# Designing a nanobody against a DUF721 domain-containing protein

Target, a DUF721 domain-containing protein from Planctomycetota: MNRPSDPPKPRVQSIGSLVGQLISRRGYAQIAATDRFHEAIAAAVGKDLAAEVTVGKLNRGVLKVFAKDSVTIQELTFQKRSIIKQIGKQVPDAKISDIRFAVLTRS

Starting nanobody (numbered sequentially, not by an antibody scheme): QVQLVESGGGLVQPGGRLRLSCAASGFTDDNYFMQWYRQSPGTERELVAAISASGRFTDYGDSVKGRFTISRDNAKTTVYLEMNSLKPEDTATYYCSADHRADEYWGRGTQVTVSS

Folding the sequences together gives this model.
């Protein structure tokens, strides 16, 4: 299950306030996008399977998705096309082309 | 088994308002992504609005943003489209669509006509 992260607090600094605002906006956008990806995955594979999933980073159209074990990854891989299609509908700006699955080895 | 039934269309004057409903039945849970599309004669079907299964995330087409609002009531298995400040260019057949797992479902459409 995705846990929301607090946005970074604005830094009260004479010169760094603009940088702080930019960091805050990027952090918020990442949290919101992660939640949207997770909802799209849940819509594609069901809430129970999606609860075993942690959404990772998006790099050049490839979304990293973590699961607890290889059995879960096998099930997700079987449904990869459906997941990509649903993400494309629910998060079109992400321009997803592929998903890479990995085992989440540490808490 | 799954059915989507749109209602609430009709004839309205410019500046008027309408509320469309899409009643869903036959789904085994409430975990479906819903969209409204519209199509005028001689044009391509266009996305009007979308809402995630939880209702937390919505999207709107540029031409309707600020005037239309999508919402859902999962207890009633119904998705709504509130249309305000209607314009003649909003005249179209409006369709609801649902994605559930790997399956895509469509309603038969409801006509909205905005004319003075």
């Amino acid at each position: 299950m995705n846990r929301p992260s607090d946005p970074p607090k604005p830094r009260v600094q004479s010169i760094g306030s603009l940088v702080g605002q930019l960091i805050s906006r990027r952090g918020y956008a990442q949290i919101a996008a992660t939640d949207r990806f997770h909802e799209a995955i849940a819509a594609a594979v069901g809430k129970d399977l999606a609860a075993e999933v942690t959404v990772g980073k998006l790099n050049r159209g490839v979304l990293k998705v973590f699961a607890k074990d290889s059995v879960t990854i096998q099930e997700l891989t079987f449904q990869k096309r459906s997941i990509i299609k649903q993400i494309g509908k629910q998060v079109p700006d992400a321009k997803i082309s592929d998903i890479r699955f990995a085992v989440l080895t540490r808490s | 088994q799954v059915q989507l039934v749109e209602s609430g269309g009709g004839l309205v004057q410019p500046g008027g308002r309408l509320r469309l409903s899409c009643a869903a039945s036959g789904f085994t849970d409430d975990n479906y992504f819903m969209q409204w599309y519209r199509q005028s004669p001689g044009t391509e079907r266009e996305l009007v609005a979308a809402i995630s299964a939880s209702g937390r995330f919505t999207d709107y087409g540029d031409s309707v943003k600020g005037r239309f609002t999508i919402s859902r009531d999962n207890a009633k298995t119904t998705v709504y489209l509130e249309m305000n400040s209607l314009k003649p260019e909003d005249t179209a057949t409006y369709y609801c669509s649902a994605d559930h797992r790997a399956d895509e479902y469509w309603g038969r459409g409801t006509q909205v006509t905005v004319s003075s």

All structures and outcomes described here were computed, and none was tested in the laboratory.

## 1. H100Y

The first design replaced His100, in the binder's CDR3, which only grazed the target's Ala43. Predicted binding was essentially unchanged, and the starting design remained the running best. Tyr100 was just as loosely associated with Ala43. Binder Asn31 and Asp99 gained contacts with target Ala42 and Gln86, respectively, to no evident benefit.

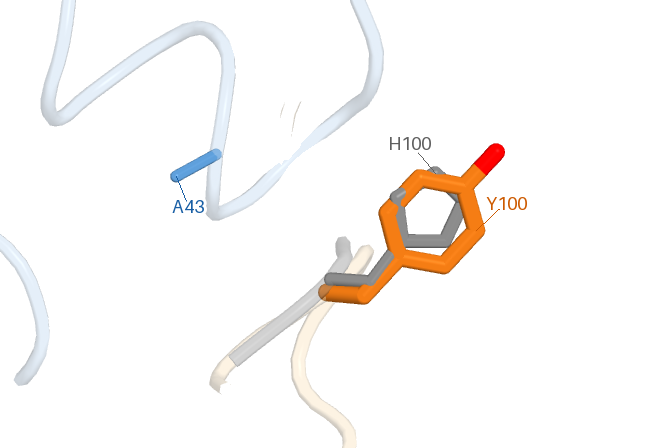
H100Y beside target Ala43, with the old binder overlaid on the new pose, the old side chain gray, the new one orange and target residues blue. These views use one predicted model apiece and draw its polar contacts as dashes; the text counts only contacts that most of the models share.

## 2. F33D

Phe33, in the binder's CDR1, lay against Lys89 and Gln90 on a target helix. With aspartate in its place, the design was predicted to bind far worse, and no reliable complex emerged. Aspartate might in principle pair with lysine, but it probably could not replace the broad surface that a ring offers to these long side chains.

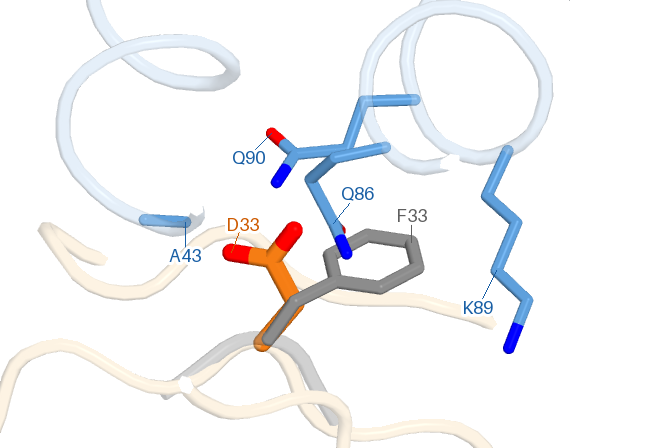
F33D placed on the earlier pose, near target Lys89 and Gln90.

## 3. F33I

Here the binder's Phe33 became isoleucine, exchanging the ring beside target Lys89 and Gln90 for a branched aliphatic group. The modelled interface deteriorated sharply, leaving the binder's placement uncertain. Hydrophobicity alone was apparently insufficient, which suggested that the reach and flat shape of the ring mattered.

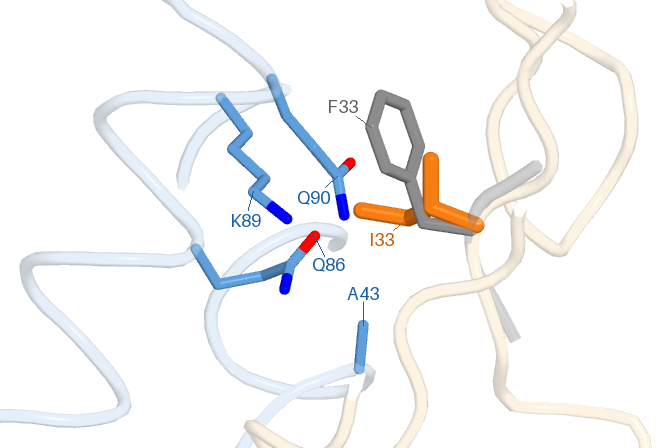
F33I placed on the earlier pose, with target Gln86, Lys89 and Gln90.

## 4. N31A, H100Y and R101K

In CDR1, binder Asn31 hydrogen-bonded to the backbone of target Ala42 and rested against Lys47. In CDR3, His100 skimmed target Ala43, while Arg101 formed a backbone-to-backbone hydrogen bond with Ala43 and contacted Val45 and Gly46. With all three replaced, the design was predicted to bind better and became the running best.

Ala31 sat against Ala42, Tyr100 reached the loop residue Gly46, and Lys101 preserved the arginine's contacts. Binder Asp29 also moved against Lys47 and hydrogen-bonded to its backbone. A smaller residue 31 may have let CDR1 settle closer, but no single change could be credited, and H100Y alone had been neutral.

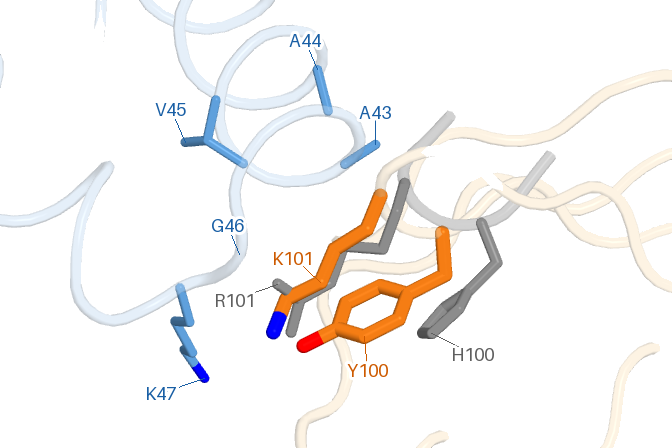
R101K and H100Y beside the target stretch from Ala43 to Lys47.

## 5. F33Y and A53G

This design added a hydroxyl to binder Phe33, next to target Lys89 and Gln90, and removed the methyl group of CDR2 Ala53, whose backbone hydrogen-bonded to target Glu39. The modelled interaction became much weaker. No dependable pose was found, so the contacts could not explain why such modest changes were so costly in this sequence.

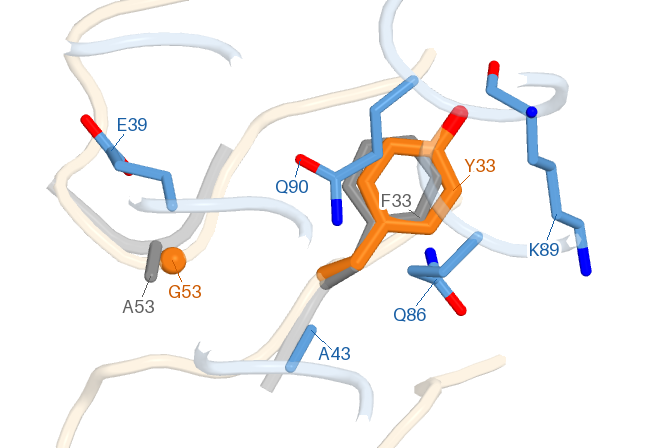
F33Y and A53G on the earlier pose, with target Glu39, Lys89 and Gln90.

## 6. F33Y, A53G and A102G

The same changes to binder Phe33 and Ala53 were combined with glycine at CDR3 Ala102, which had only marginal contact with target Ala44. Predicted binding fell far below that of the running best, and the complex was again ill defined. The extra glycine did not rescue the pair, and any effect of its own was hidden.

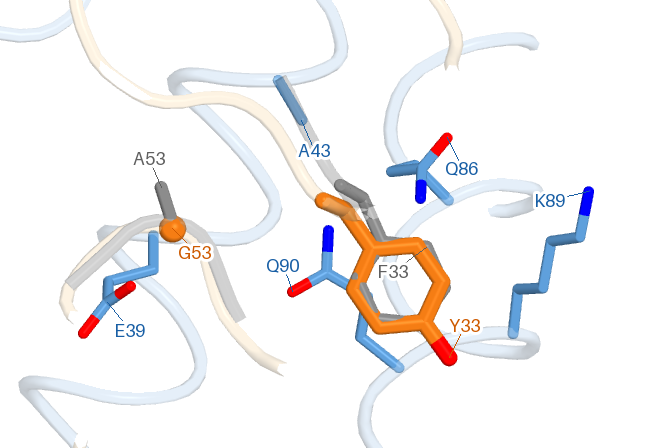
F33Y and A53G from the triple variant, overlaid on the earlier pose near target Glu39, Lys89 and Gln90.

## 7. F33L, A53N and R56T

Alongside changes to binder Phe33 (against target Lys89 and Gln90) and Ala53 (bonded to Glu39), this design replaced CDR2 Arg56, which formed a salt bridge with target Asp35. It was predicted to bind much more weakly.

Leu33 still met Lys89 and Gln90, but the binder shifted, and Asn53 and Thr56 merely brushed Glu39. Binder Phe57 lost contact with Asp35 and Glu39, and Asp59 lost its salt bridge to target Arg36. Short, neutral threonine could not reproduce the arginine's charge pairing, which may have helped loosen CDR2 from this helix.

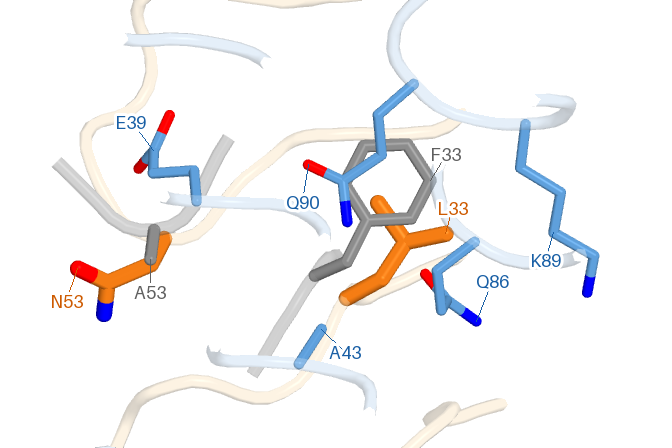
F33L and A53N with target Glu39, Lys89 and Gln90.

## 8. F33Y and A102G

Binder Phe33, beside target Lys89 and Gln90, became tyrosine, and Ala102, at the edge of target Ala44, became glycine. The modelled interface was far poorer, with no well-defined pose. Because Ala53 was intact, A53G could not be the sole cause of the losses in designs 5, 6 and 8. Their common feature was Tyr33, although it had not been tested alone.

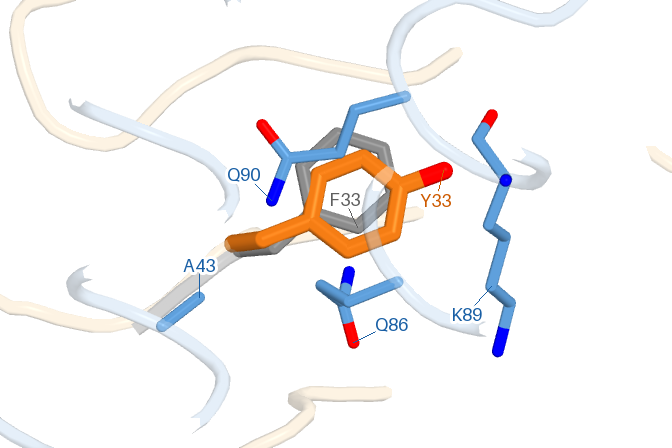
F33Y on the earlier pose, beside target Gln86, Lys89 and Gln90.

## 9. A31R

Binder Ala31, which rested on target Ala42, was changed to arginine. Predicted binding dropped steeply, and the binder could not be placed reliably. A long, positive side chain was probably hard to accommodate so close to the helix, and the target's nearby Lys47 may have repelled it.

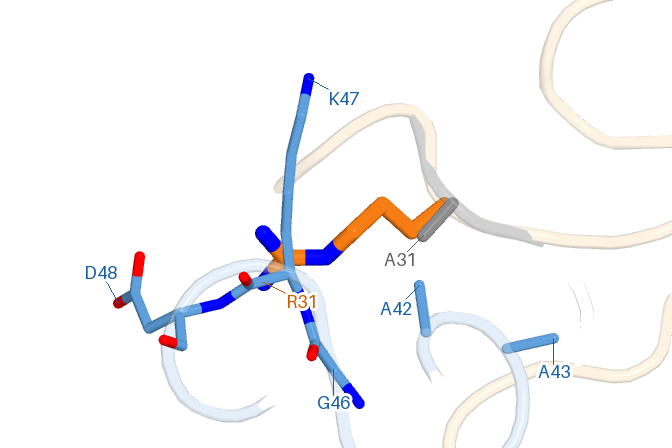
A31R on the earlier pose, near target Ala42, Lys47 and Asp48.

## 10. D30T and S54A

Binder Asp30 formed a salt bridge with target Lys47, and Ser54 in CDR2 hydrogen-bonded to Glu39 through both its backbone and its side chain. Replacing them gave a design predicted to bind far worse, with no convincing pose. Threonine lacked the charge and alanine the hydroxyl, so polar anchors were presumably weakened in both loops. Their separate costs remained unknown.

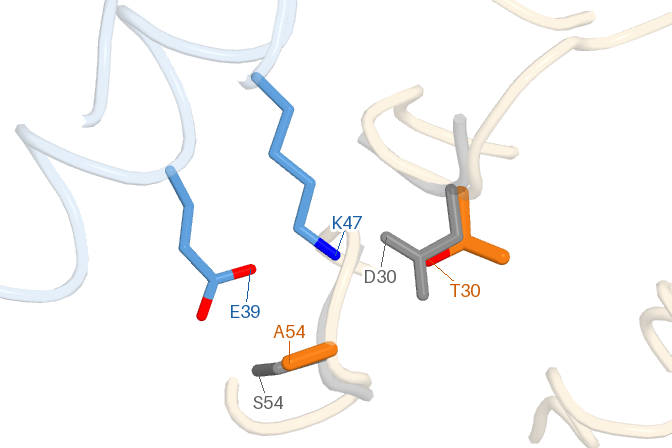
S54A and D30T on the earlier pose, with target Glu39 and Lys47.

## 11. D29Q, F33T and A53Y

These changes affected binder Asp29, bonded to the backbone of target Lys47; Phe33, against Lys89 and Gln90; and Ala53, bonded through its backbone to Glu39. The modelled interaction weakened greatly, and the arrangement of the complex was uncertain. Loss of the ring at 33 could have sufficed, judging from designs 2 and 3, though a bulky Tyr53 may also have crowded Glu39.

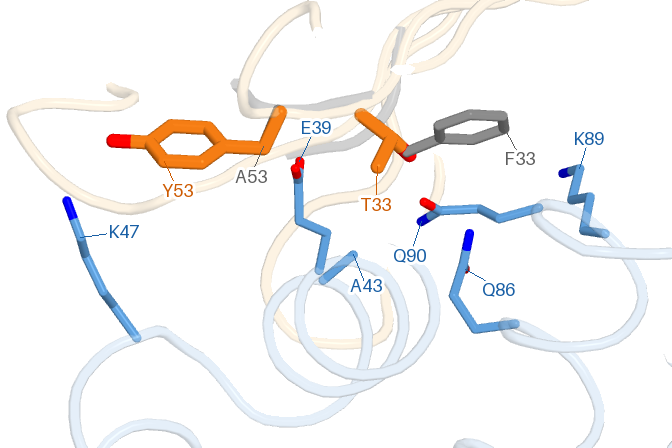
F33T and A53Y on the earlier pose, with target Glu39, Lys47, Lys89 and Gln90.

## 12. D99S

Asp99 in the binder's CDR3 lay against target Lys89 and formed a salt bridge with it. With serine there, the design was predicted to bind more tightly, and it became the running best.

Ser99 hydrogen-bonded to Lys89 instead. That lysine already had an acidic partner in binder Glu104, so another carboxylate may have added little while being costly to strip of water. A small, neutral hydroxyl could keep a polar link at a lower price.

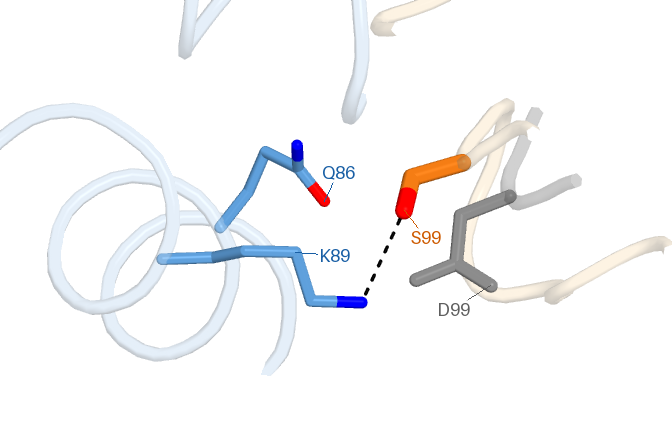
D99S beside target Gln86 and Lys89.

## 13. D30E, S52K and E104D

Binder Asp30 and Glu104 formed salt bridges with target Lys47 and Lys89, respectively, while Ser52 in CDR2 hydrogen-bonded to Glu39. Changing all three made predicted binding much worse and left no trustworthy pose. The acidic swaps kept their charge but altered their reach. Lys52, although complementary to Glu39, may have been too long for the serine's site and too near target Arg36.

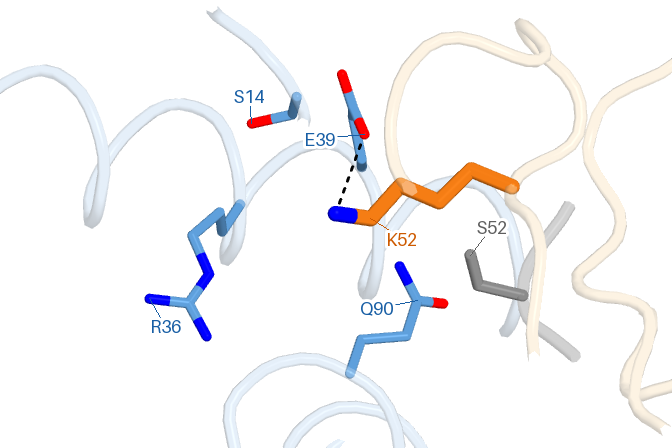
S52K with target Arg36, Glu39 and Gln90.

## 14. F33Y and A53G

The changes of design 5 were now made in the binder carrying Ser99. As before, Phe33 contacted target Lys89 and Gln90, and the Ala53 backbone bonded to Glu39. The modelled interface improved, and this design became the running best.

Tyr33 and Gly53 retained those contacts. Binder Ser52 now also nestled against Glu39, perhaps because glycine allowed a closer approach, while Lys101 lost contact with target Gly46. Only D99S distinguished this sequence from design 5. Residues 33 and 99 both met Lys89, so serine may have left room for the tyrosine hydroxyl that aspartate had not. The effect of a change evidently could depend on its neighbors.

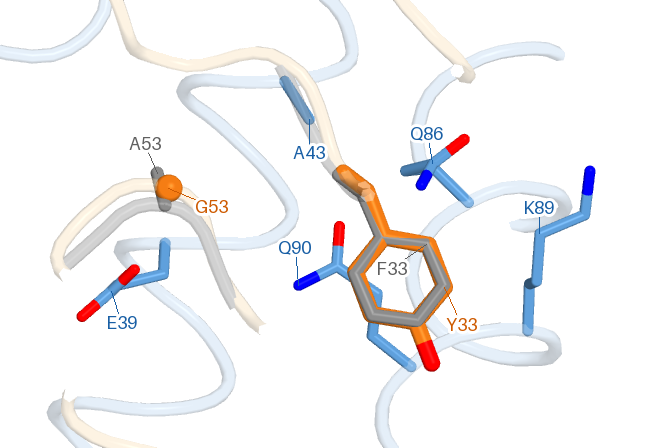
F33Y and A53G with target Glu39, Gln86, Lys89 and Gln90.

## 15. S52L, A102S and E104D

Binder Ser52 touched and hydrogen-bonded to target Glu39, Ala102 lightly contacted Ala44 and Ser82, and Glu104 paired with Lys89. The design replacing them was predicted to bind far more weakly.

The binder shifted, with Leu52 lying against Arg36 and Glu39 but offering no side-chain hydrogen bond. Ser102 stayed peripheral, Asp104 bridged to target Lys85 and Lys89, and binder Tyr100 gained contact with Ala43, while Arg56 no longer lay along Asp35. Hydrophobic bulk among the charges near position 52 was a plausible, though unisolated, cause.

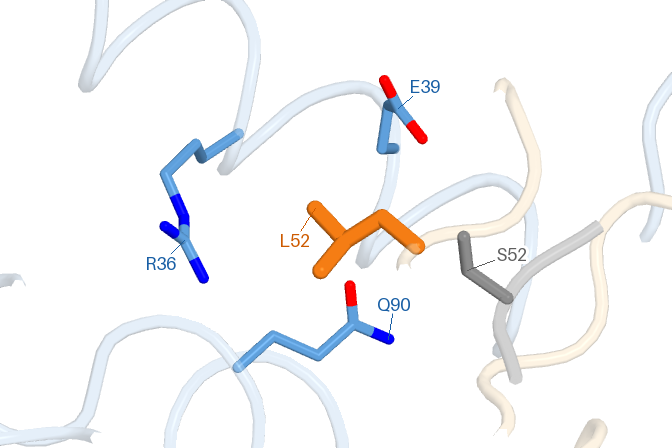
S52L beside target Arg36, Glu39 and Gln90.

## 16. Q35W and Y100L

Binder Gln35, at the end of CDR1, only just reached target Lys89, and Tyr100 covered Gly46. With tryptophan and leucine in their places, the modelled interaction became much weaker.

In a shifted pose, Trp35 lay against Lys89, but binder Tyr33 lost that contact, and Leu100 met Ala43 instead of Gly46. The large indole may have displaced an existing partner of Lys89, although the leucine could also have contributed.

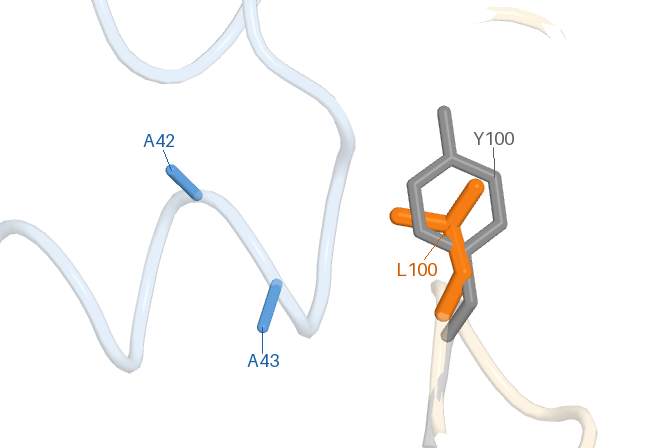
Y100L near target Ala42 and Ala43, with the old binder overlaid on the new pose.

## 17. A31F, F57N and K101V

Binder Ala31 sat on target Ala42, and the CDR2 ring of Phe57 spanned Asp35, Arg36 and Glu39. Lys101 contacted target Val45 and bonded to the Ala43 backbone. Changing all three caused a large deterioration in the modelled interface.

Phe31 touched Ala42 and Lys47, and Asn57 hydrogen-bonded to Asp35 and Glu39 while still contacting Arg36. Val101 kept the backbone bond but lost Val45. Elsewhere, binder Asp29 and Asp30 lost their polar links to Lys47, and Tyr33 left Lys89. Bulk at 31 may have pried CDR1 away, and the new hydrogen bonds evidently did not offset the losses.

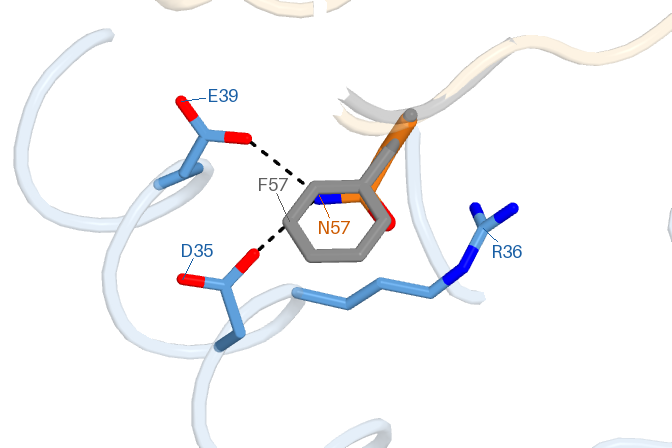
F57N with target Asp35, Arg36 and Glu39, the old binder overlaid on the new pose.

## 18. Y100L and K101Y

Binder Tyr100 contacted target Gly46, while Lys101 lay beside Val45 and bonded to the Ala43 backbone. With these CDR3 neighbors replaced, predicted binding was far worse and no pose could be assigned with confidence. A rigid ring at 101 may have fitted less well than flexible lysine or arginine. Leu100 had also appeared in design 16, however, so either change could have been responsible.

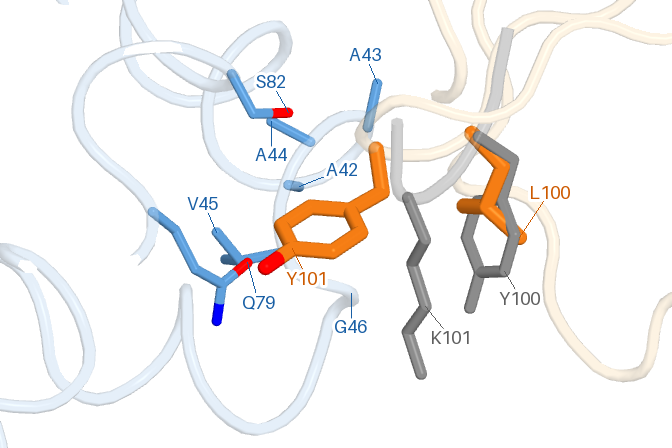
K101Y and Y100L on the earlier pose, near the target stretch from Ala42 to Gly46.

## 19. Y33Q and S99W

Binder Tyr33 lay against target Lys89 and Gln90, and Ser99 hydrogen-bonded to Lys89. The design with glutamine and tryptophan at these positions was predicted to bind much worse.

The binder shifted, Gln33 reached only Gln90, and Trp99 pressed against Lys89 without the hydrogen bond. A ring at 99 apparently could not substitute for one at 33.

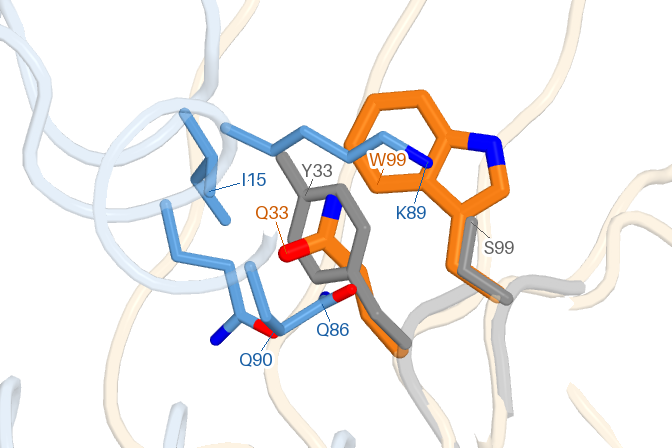
Y33Q and S99W with target Gln86, Lys89 and Gln90, the old binder overlaid on the new pose.

## What this target wants from a binder

Design 14 was the best overall, carrying N31A, F33Y, A53G, D99S, H100Y and R101K. Its interface was modelled with confidence, and it was predicted to bind far better than the starting nanobody.

Final sequence: QVQLVESGGGLVQPGGRLRLSCAASGFTDDAYYMQWYRQSPGTERELVAAISGSGRFTDYGDSVKGRFTISRDNAKTTVYLEMNSLKPEDTATYYCSASYKADEYWGRGTQVTVSS

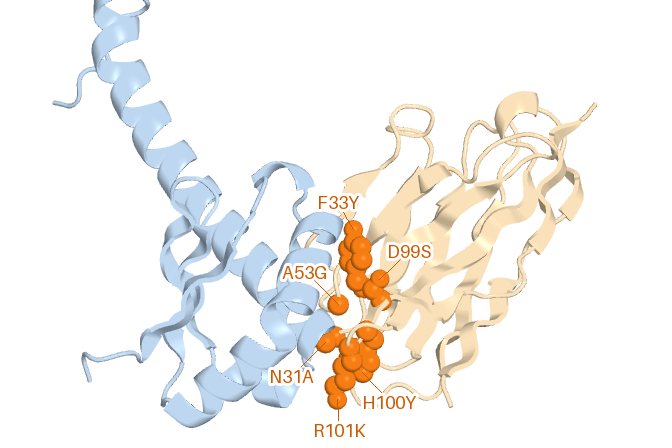
The final complex, with the target pale blue, the binder pale orange and the side chains that differ from the start as orange spheres.

At the target's Lys89 and Gln90, the predictions favored an aromatic ring at binder position 33, a small hydroxyl at 99 and the retained charge of Glu104. Tyrosine at 33 was favorable only in the presence of Ser99 and Gly53.

Along the helix bearing target Asp35, Arg36 and Glu39, they favored small residues at binder positions 52 to 54, presenting hydroxyls and backbone to Glu39. Beside these, Phe57 supplied a broad contact surface, and Arg56 and Asp59 supplied complementary charges.

From target Ala42 to Lys47, the favored arrangement was a small residue at binder position 31, aspartates at 29 and 30 facing Lys47, tyrosine at 100 over Gly46, and a long, flexible side chain at 101 with its backbone bonded to Ala43.

The predictions argued against non-aromatic residues at 33, bulk at 31, 35, 52, 53 or 99, and removal of the polar anchors in CDR1 and CDR2. Only the warnings about position 33 and arginine at 31 rested on single changes; the others came from combinations and were less certain.